# Substitutions in a minibinder against UPF0235 protein A7A08_01086

The target is UPF0235 protein A7A08_01086 from Hyphomicrobiaceae.

Target sequence: MPFRRDSEGVLLAVRLTPKSGRDQVEGIEEFDGAPVLKARVRAVPEDGKANSALEKLIAKWIGLPHTNVSVEKGGKSRLKQVRLEGDAETLDVVVRSRVKDLEA

Starting binder sequence: SNKFPFTPADHRKFLAAVRVVVREYVRFKEEGASEEEKEANLRRAAELKAKIESHGARTKRAARQMATLIVLLDKISEMVRSL

Predicted starting complex, target first:
Amino acid sequence: MPFRRDSEGVLLAVRLTPKSGRDQVEGIEEFDGAPVLKARVRAVPEDGKANSALEKLIAKWIGLPHTNVSVEKGGKSRLKQVRLEGDAETLDVVVRSRVKDLEA
Amino acid sequence: SNKFPFTPADHRKFLAAVRVVVREYVRFKEEGASEEEKEANLRRAAELKAKIESHGARTKRAARQMATLIVLLDKISEMVRSL
Repeated sequence: MPFRRDSEGVLLAVRLTPKSGRDQVEGIEEFDGAPVLKARVRAVPEDGKANSALEKLIAKWIGLPHTNVSVEKGGKSRLKQVRLEGDAETLDVVVRSRVKDLEA
Repeated sequence: SNKFPFTPADHRKFLAAVRVVVREYVRFKEEGASEEEKEANLRRAAELKAKIESHGARTKRAARQMATLIVLLDKISEMVRSL
């Protein structure tokens, strides 16, 4: 699974392609032996624009308020750790469902 | 205003109730569920949502907690309906 839970919620591992033709969560791929979400955004990588666009895309994809979603690690890197803030147990159920929909 | 304030105690209480709704969904997915069981879960989620919405937020934190619980309930109900 391209995510894990901890005491603060859920962390998603995301490989981001900025400056793309669309905003989309595309699927799951392997990166360095571990699964990651593959995502693309139209936003350019500069000045945190791609990170902000990724936060909005993930919030919409999961169905959470945008204020609960933030890029926690990987600022300028294409490999991002995206925080979903909330109750880890309930978020795990929702995120697992969305990830499984990508694999269907 | 006339709304009950949404306190930290309310958040703990409502979160515990939301967890029950979510655990039922997991059981339904793993073990199956009757239409009556699914309907009871949907009713409980709707009642819980209405109870949360009857509260007023005194802080941005309370507003965010209320919104998060409501969004989770709506999402879980969507998932139950798809079973």

All structures and binding effects described here are predicted by computation rather than measured in a laboratory.

## Leu15→Phe and Val22→Phe

In the starting binder, which serves as the parent, Leu15 and Val22 lie on helix 1. Leu15 rests against target Asp87, and Val22 against target Thr90 and Val93. With both changed to phenylalanine, the predicted complex appears far less stable than the parent's. No reliable binding arrangement emerges. The rings may be too bulky, though neither can be blamed individually.

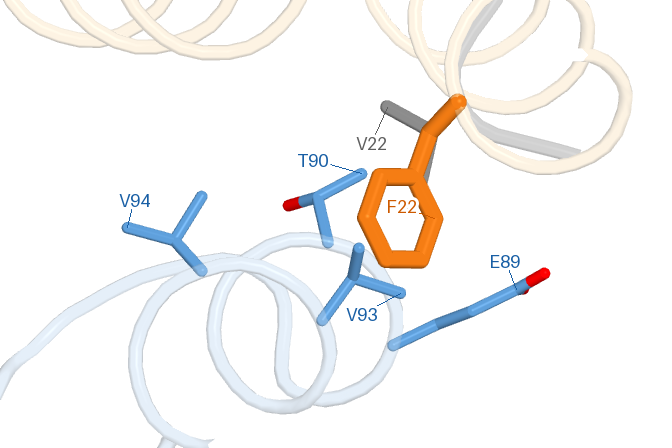
Val22→Phe overlaid on the parent's pose, with the old side chain gray, the new one orange, and target Glu89, Thr90, Val93 and Val94 blue. Dashes in these pictures mark polar contacts in a single prediction; the description keeps to bonds found in a majority of the models.

## Tyr25→Val and Thr68→Lys

Binder Tyr25 on helix 1 touches target Val93, while Thr68 on helix 3 hydrogen-bonds to target Asn68. Substituting valine and lysine, respectively, yields a much looser predicted binder. It cannot be placed confidently on the target, perhaps because aromatic surface and a short polar side chain disappear together.

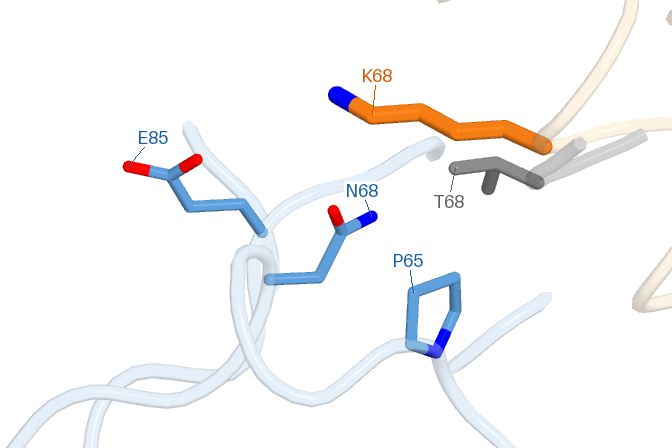
Thr68→Lys with target Pro65, Asn68 and Glu85.

## Leu72→Tyr

Leu72, on binder helix 3, only grazes target Thr90, Leu91 and Val94. With tyrosine here, the binder is predicted to hold the target far more firmly. Tyr72 packs against target Asp87 and Thr90 and hydrogen-bonds to the Asp87 backbone. The longer side chain probably fills underused space while anchoring its hydroxyl to the target loop. This candidate becomes the parent.

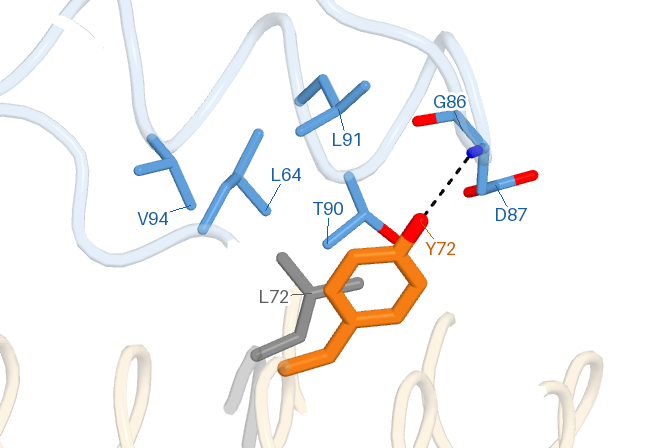
Leu72→Tyr with target Leu64, Gly86, Asp87, Thr90, Leu91 and Val94.

## Arg19→Glu

Arg19, on binder helix 1, forms salt bridges with target Asp87 and Glu89. Carrying glutamate instead, the binder is expected to attach less firmly. It adopts a different pose, in which Glu19 hydrogen-bonds to target Ser97 and pairs with target Arg98. Repulsion from the acidic patch plausibly drives the move, and the new contacts apparently do not compensate.

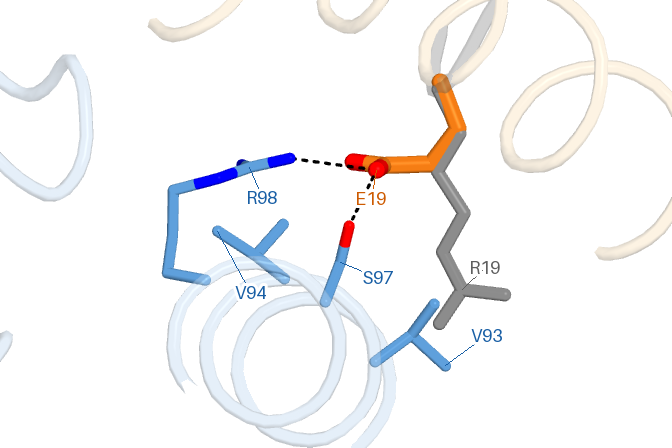
Arg19→Glu with target Val93, Val94, Ser97 and Arg98, the parent overlaid on the new pose.

## Leu15→Phe and Tyr72→Phe

Binder Leu15 and Tyr72 both touch target Asp87, the tyrosine also bonding to its backbone. With phenylalanine at both positions, the modelled complex appears far less stable than the parent's. No dependable pose is found. Phenylalanine lacks the hydroxyl for that bond, but extra bulk at position 15 could also be responsible.

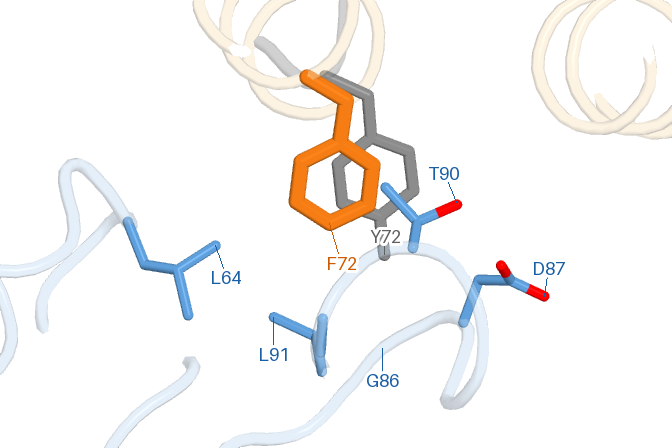
Tyr72→Phe with target Leu64, Gly86, Asp87, Thr90 and Leu91.

## Val26→Trp

Val26, on binder helix 1, sits against target Val93. Tryptophan here yields a much looser binder in the prediction. Trp26 contacts target Asp92, Val93 and Arg96 and hydrogen-bonds to the Glu89 backbone, but the pose shifts. Although other contacts form, binder Leu15 leaves target Asp87, Val22 leaves target Val93, and Arg19 loses its bridge to target Glu89. Accommodating the large ring seems to displace the helix.

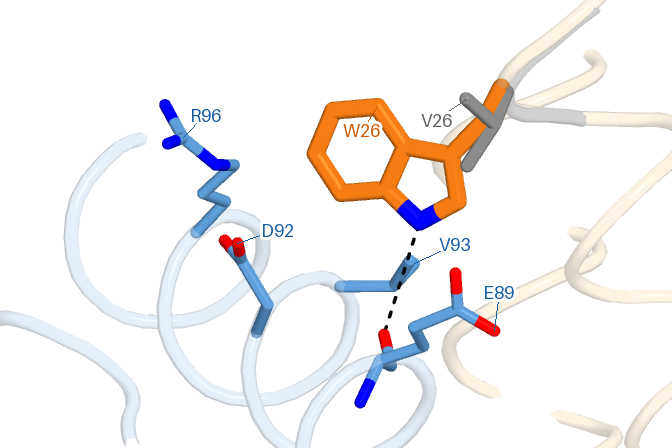
Val26→Trp with target Glu89, Asp92, Val93 and Arg96, the parent overlaid on the new pose.

## Tyr72→Thr

Binder Tyr72 lies against target Asp87 and Thr90 and bonds to the Asp87 backbone. With threonine in its place, the binder is predicted to hold the target less firmly. Thr72 merely brushes target Thr90 and Val94, and is probably too short to reach the loop. Binder Met79 also loses target Val94, and new contacts from binder Arg64 and Ala67 do not appear to cover the cost.

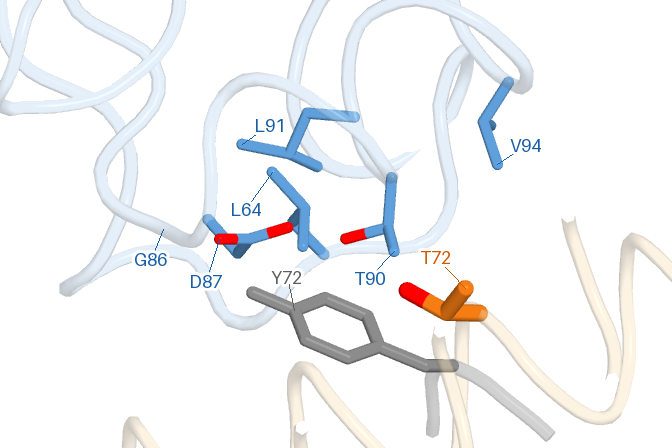
Tyr72→Thr with target Leu64, Gly86, Asp87, Thr90, Leu91 and Val94.

## Arg19→Ser and Tyr25→Ala

Binder Arg19 pairs with target Asp87 and Glu89, and Tyr25 covers target Val93. Carrying serine and alanine at these positions, the binder is expected to attach far less firmly. The model finds no convincing placement, possibly because helix 1 gives up charge pairing and nonpolar packing at once.

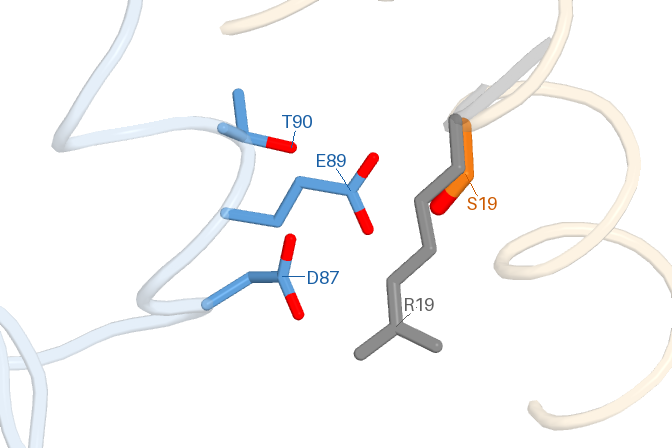
Arg19→Ser overlaid on the parent's pose, with target Asp87, Glu89 and Thr90.

## Arg19→Asn

This candidate replaces binder Arg19, the partner of target Asp87 and Glu89, with neutral asparagine. The computed complex appears far less stable than the parent's, and its geometry is uncertain. Together with the glutamate result, this suggests that polarity is insufficient and that the site needs arginine's positive charge, its reach, or both.

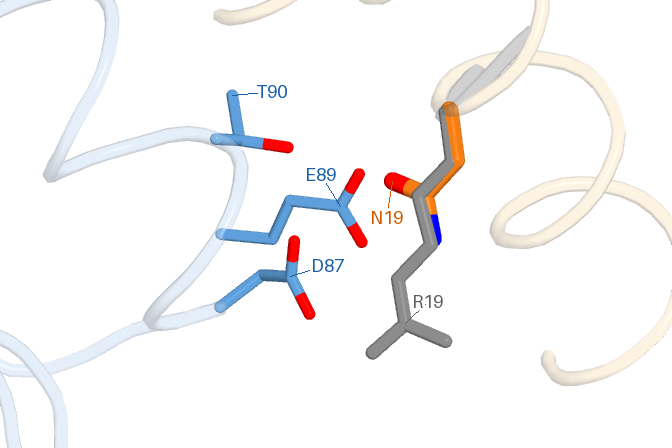
Arg19→Asn overlaid on the parent's pose, with target Asp87, Glu89 and Thr90.

## Leu15→Val

Binder Leu15 leans on target Asp87. The smaller valine yields a looser predicted binder. Val15 keeps that contact, while binder Tyr72 trades its packing on target Asp87 for Leu64 and Leu91, and Met79 gains target Ser97. These rearrangements do not clearly explain the decline.

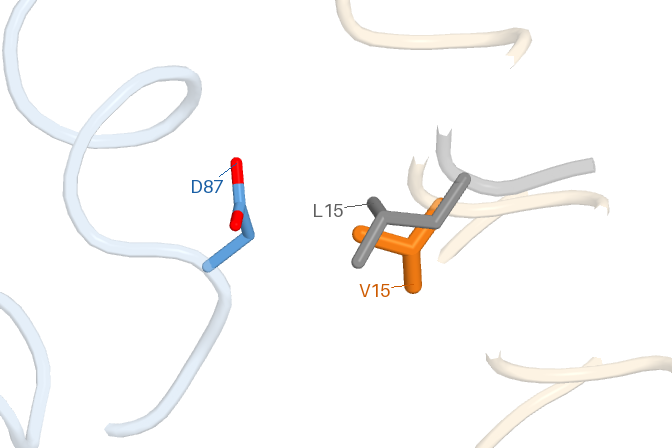
Leu15→Val with target Asp87.

## Lys60→Pro

Lys60, on binder helix 3, makes no lasting contact with the target. With proline here, the binder is predicted to hold the target about as firmly. Pro60 also stays clear of the interface. Proline often disrupts helices, but may be tolerated this early in one. The parent keeps Lys60.

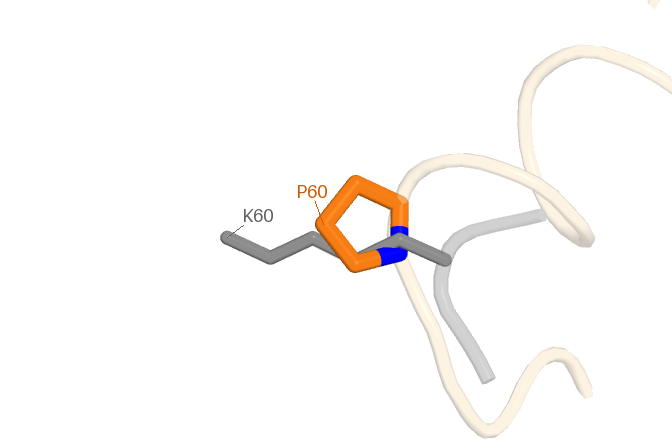
Lys60→Pro, with no target residue near enough to draw.

## Leu15→Pro and Tyr25→His

Binder Leu15 contacts target Asp87, and Tyr25 contacts target Val93. Carrying proline and histidine, respectively, the modelled complex appears far less stable than the parent's. No trustworthy pose results. Proline may distort helix 1, and histidine may cover the valine poorly, but their effects cannot be separated.

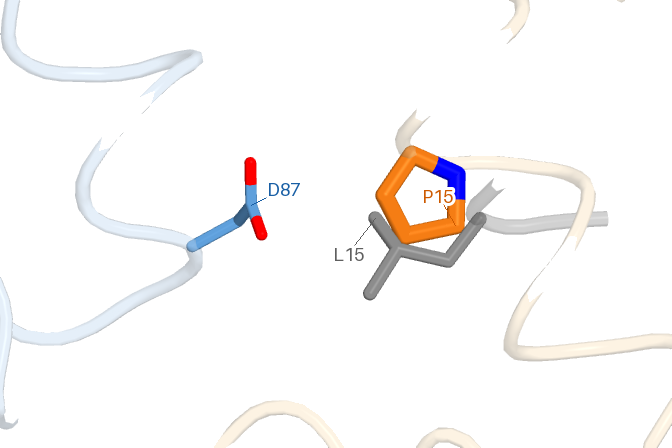
Leu15→Pro with target Asp87.

## Arg23→Pro and Ile76→Glu

Binder Arg23 on helix 1 forms a salt bridge with target Glu89, while Ile76 on helix 3 lightly touches target Val93 and Val94. Introducing proline and glutamate yields a much looser predicted binder. It docks differently, with neither new residue steadily engaging the target. A lost bridge, a kinked helix and a charge beside nonpolar surface could each contribute.

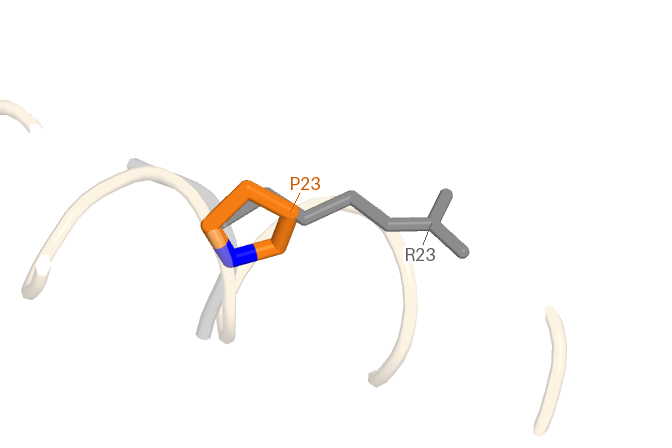
Arg23→Pro, with the parent overlaid on the new pose and no target residue near enough to draw.

## Leu15→Thr

Here threonine replaces binder Leu15 beside target Asp87. The binder is predicted to hold the target about as firmly as the parent does. Thr15 retains the contact, binder Tyr72 shifts its packing from target Asp87 to Leu91, and binder Thr68 and Met79 engage target Asn68 and Ser97. Since similarly sized valine fares worse, size alone seems not to govern this position. The parent keeps Leu15.

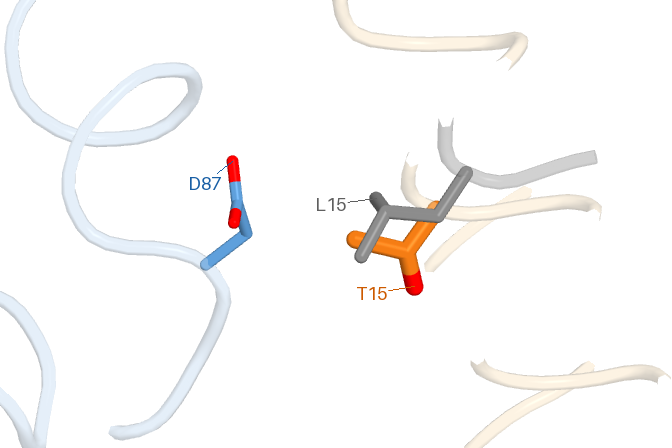
Leu15→Thr with target Asp87.

## Val22→Ile

Binder Val22 nestles against target Thr90 and Val93. Carrying isoleucine, the binder is expected to attach less firmly. Ile22 touches the same residues, so its extra carbon finds no new partner and may crowd an already snug fit.

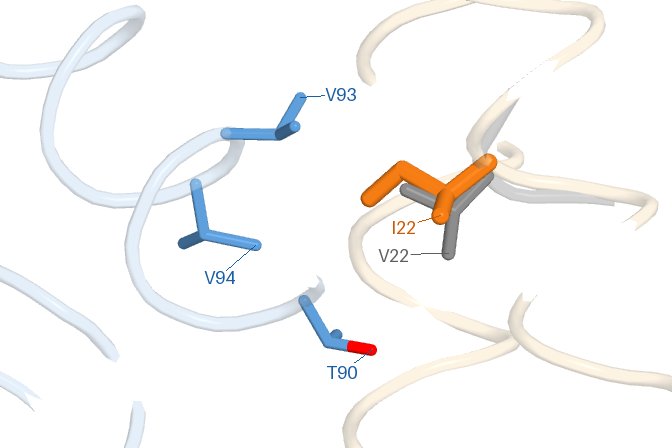
Val22→Ile with target Thr90, Val93 and Val94.

## Lys75→Ile

Lys75, on binder helix 3, touches target Val94 and hydrogen-bonds to the backbone of target Ile62, with the like charge of target Arg98 nearby. With isoleucine here, the predicted complex appears more stable than the parent's. Ile75 packs against target Gly63 and Val94, and binder Met79 gains target Ser97. Nonpolar packing and relief from repulsion probably outweigh the lost hydrogen bond. This candidate becomes the parent, carrying Tyr72 and Ile75.

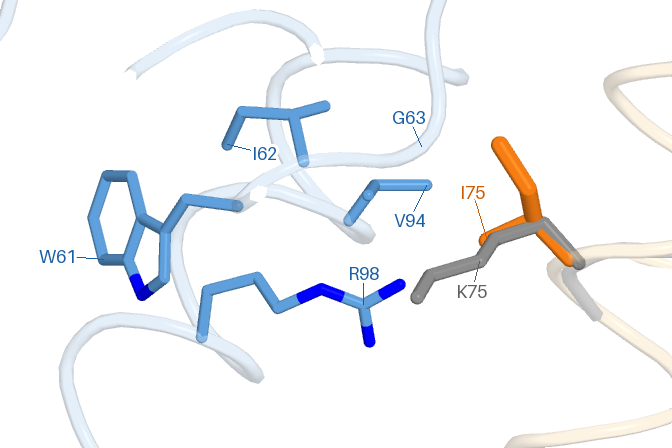
Lys75→Ile with target Trp61, Ile62, Gly63, Val94 and Arg98.

## Ile75→Met

Binder Ile75 now meets target Gly63 and Val94. Methionine yields a binder predicted to be roughly equivalent. Met75 has the same partners, suggesting that nonpolar character matters more here than exact shape. Ile75 stays.

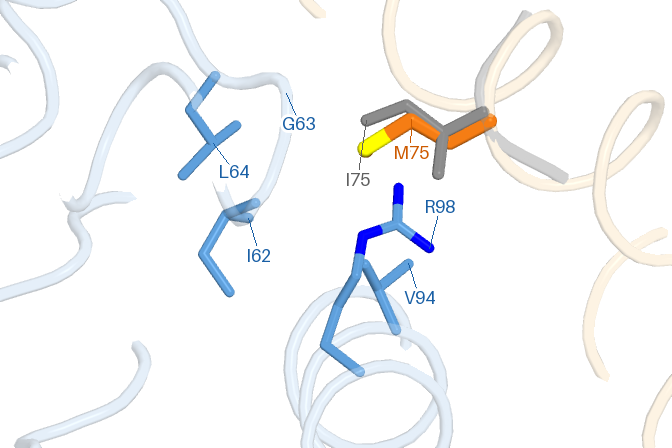
Ile75→Met with target Ile62, Gly63, Leu64, Val94 and Arg98.

## Leu15→Lys

Lysine replaces binder Leu15, which rests on target Asp87. With this substitution, the binder is predicted to hold the target less firmly. Lys15 lies against the aspartate without forming a salt bridge, so it may pay for shedding water without gaining a charge partner.

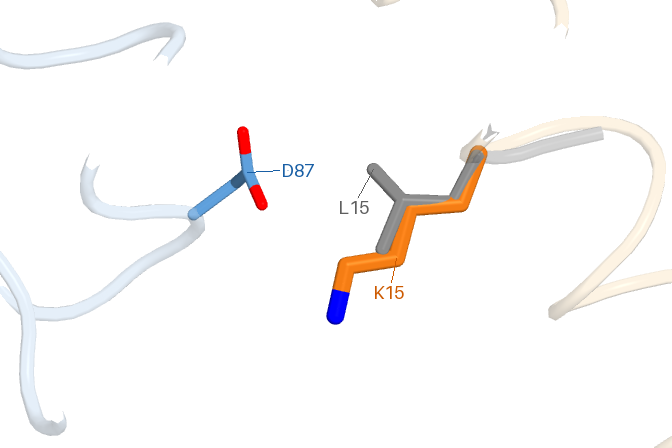
Leu15→Lys with target Asp87.

## Lys29→Asp and Val71→Ala

Binder Lys29 on helix 1 sits near the similarly charged target Lys100, while Val71 on helix 3 skims target Gly63, Leu64 and Pro65. Carrying aspartate and alanine, respectively, the binder is expected to attach more firmly. Asp29 makes only glancing contact with target Lys100, and Ala71 settles against target Leu64.

Elsewhere, binder Arg64 gains a salt bridge to target Glu85, Thr68 a hydrogen bond to target Asn68, and Tyr72 contact with target Leu64. Binder Arg19 loses its packing on target Glu89 but keeps the bridge. Reduced repulsion and a closer approach of helix 3 are both plausible causes, and neither substitution is tested alone. Both are kept.

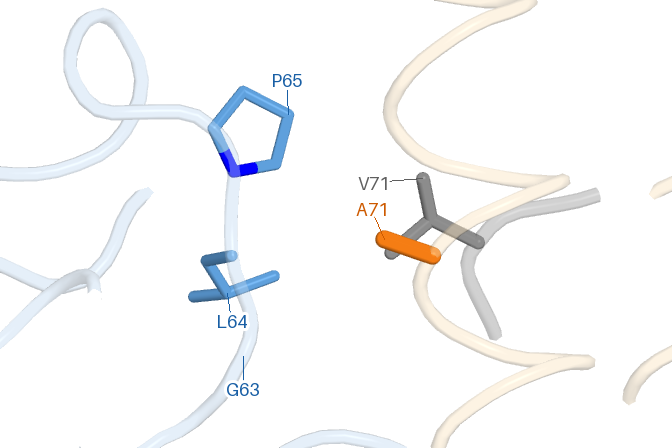
Val71→Ala with target Gly63, Leu64 and Pro65.

## The resulting binder and what the predictions favor

The best design carries Lys29→Asp, Val71→Ala, Leu72→Tyr and Lys75→Ile. It is predicted to bind far better than the start, through a confidently modelled interface.

Final binder sequence: SNKFPFTPADHRKFLAAVRVVVREYVRFDEEGASEEEKEANLRRAAELKAKIESHGARTKRAARQMATLIAYLDIISEMVRSL

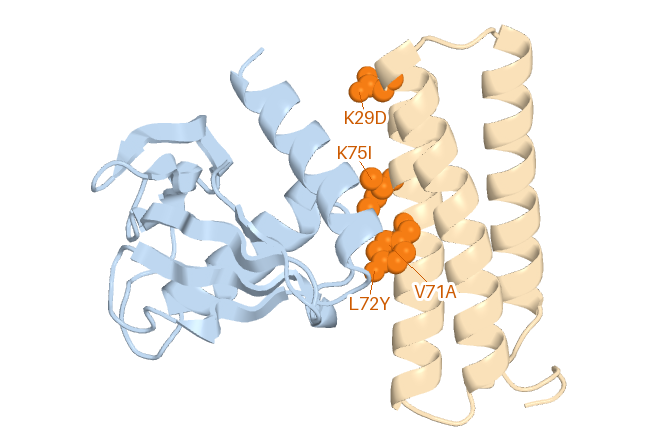
The whole final complex, with the target pale blue, the binder pale orange, and side chains that differ from the start as orange spheres.

On binder helix 1, the predictions favor arginine at position 19 facing target Asp87 and Glu89, with binder Arg23 also bridging to that glutamate. Compact valines at 22 and 26 join Tyr25 around target Val93. Position 15 accepts leucine or threonine better than valine or lysine.

On binder helix 3, they favor tyrosine at 72, which reaches the backbone of target Asp87, and nonpolar isoleucine or methionine at 75, which joins Met79 against target Val94. Binder Arg64, Thr68 and Glu78 add polar links to target Glu85, Asn68 and Arg98, respectively. Small Ala71 is favored in combination with acidic Asp29.

The predictions argue against enlarging binder positions 22 or 26, replacing Arg19, shortening Tyr72, or placing lysine beside target Arg98. Prolines within the contacting stretch of helix 1 also look risky, although they appear only alongside other substitutions.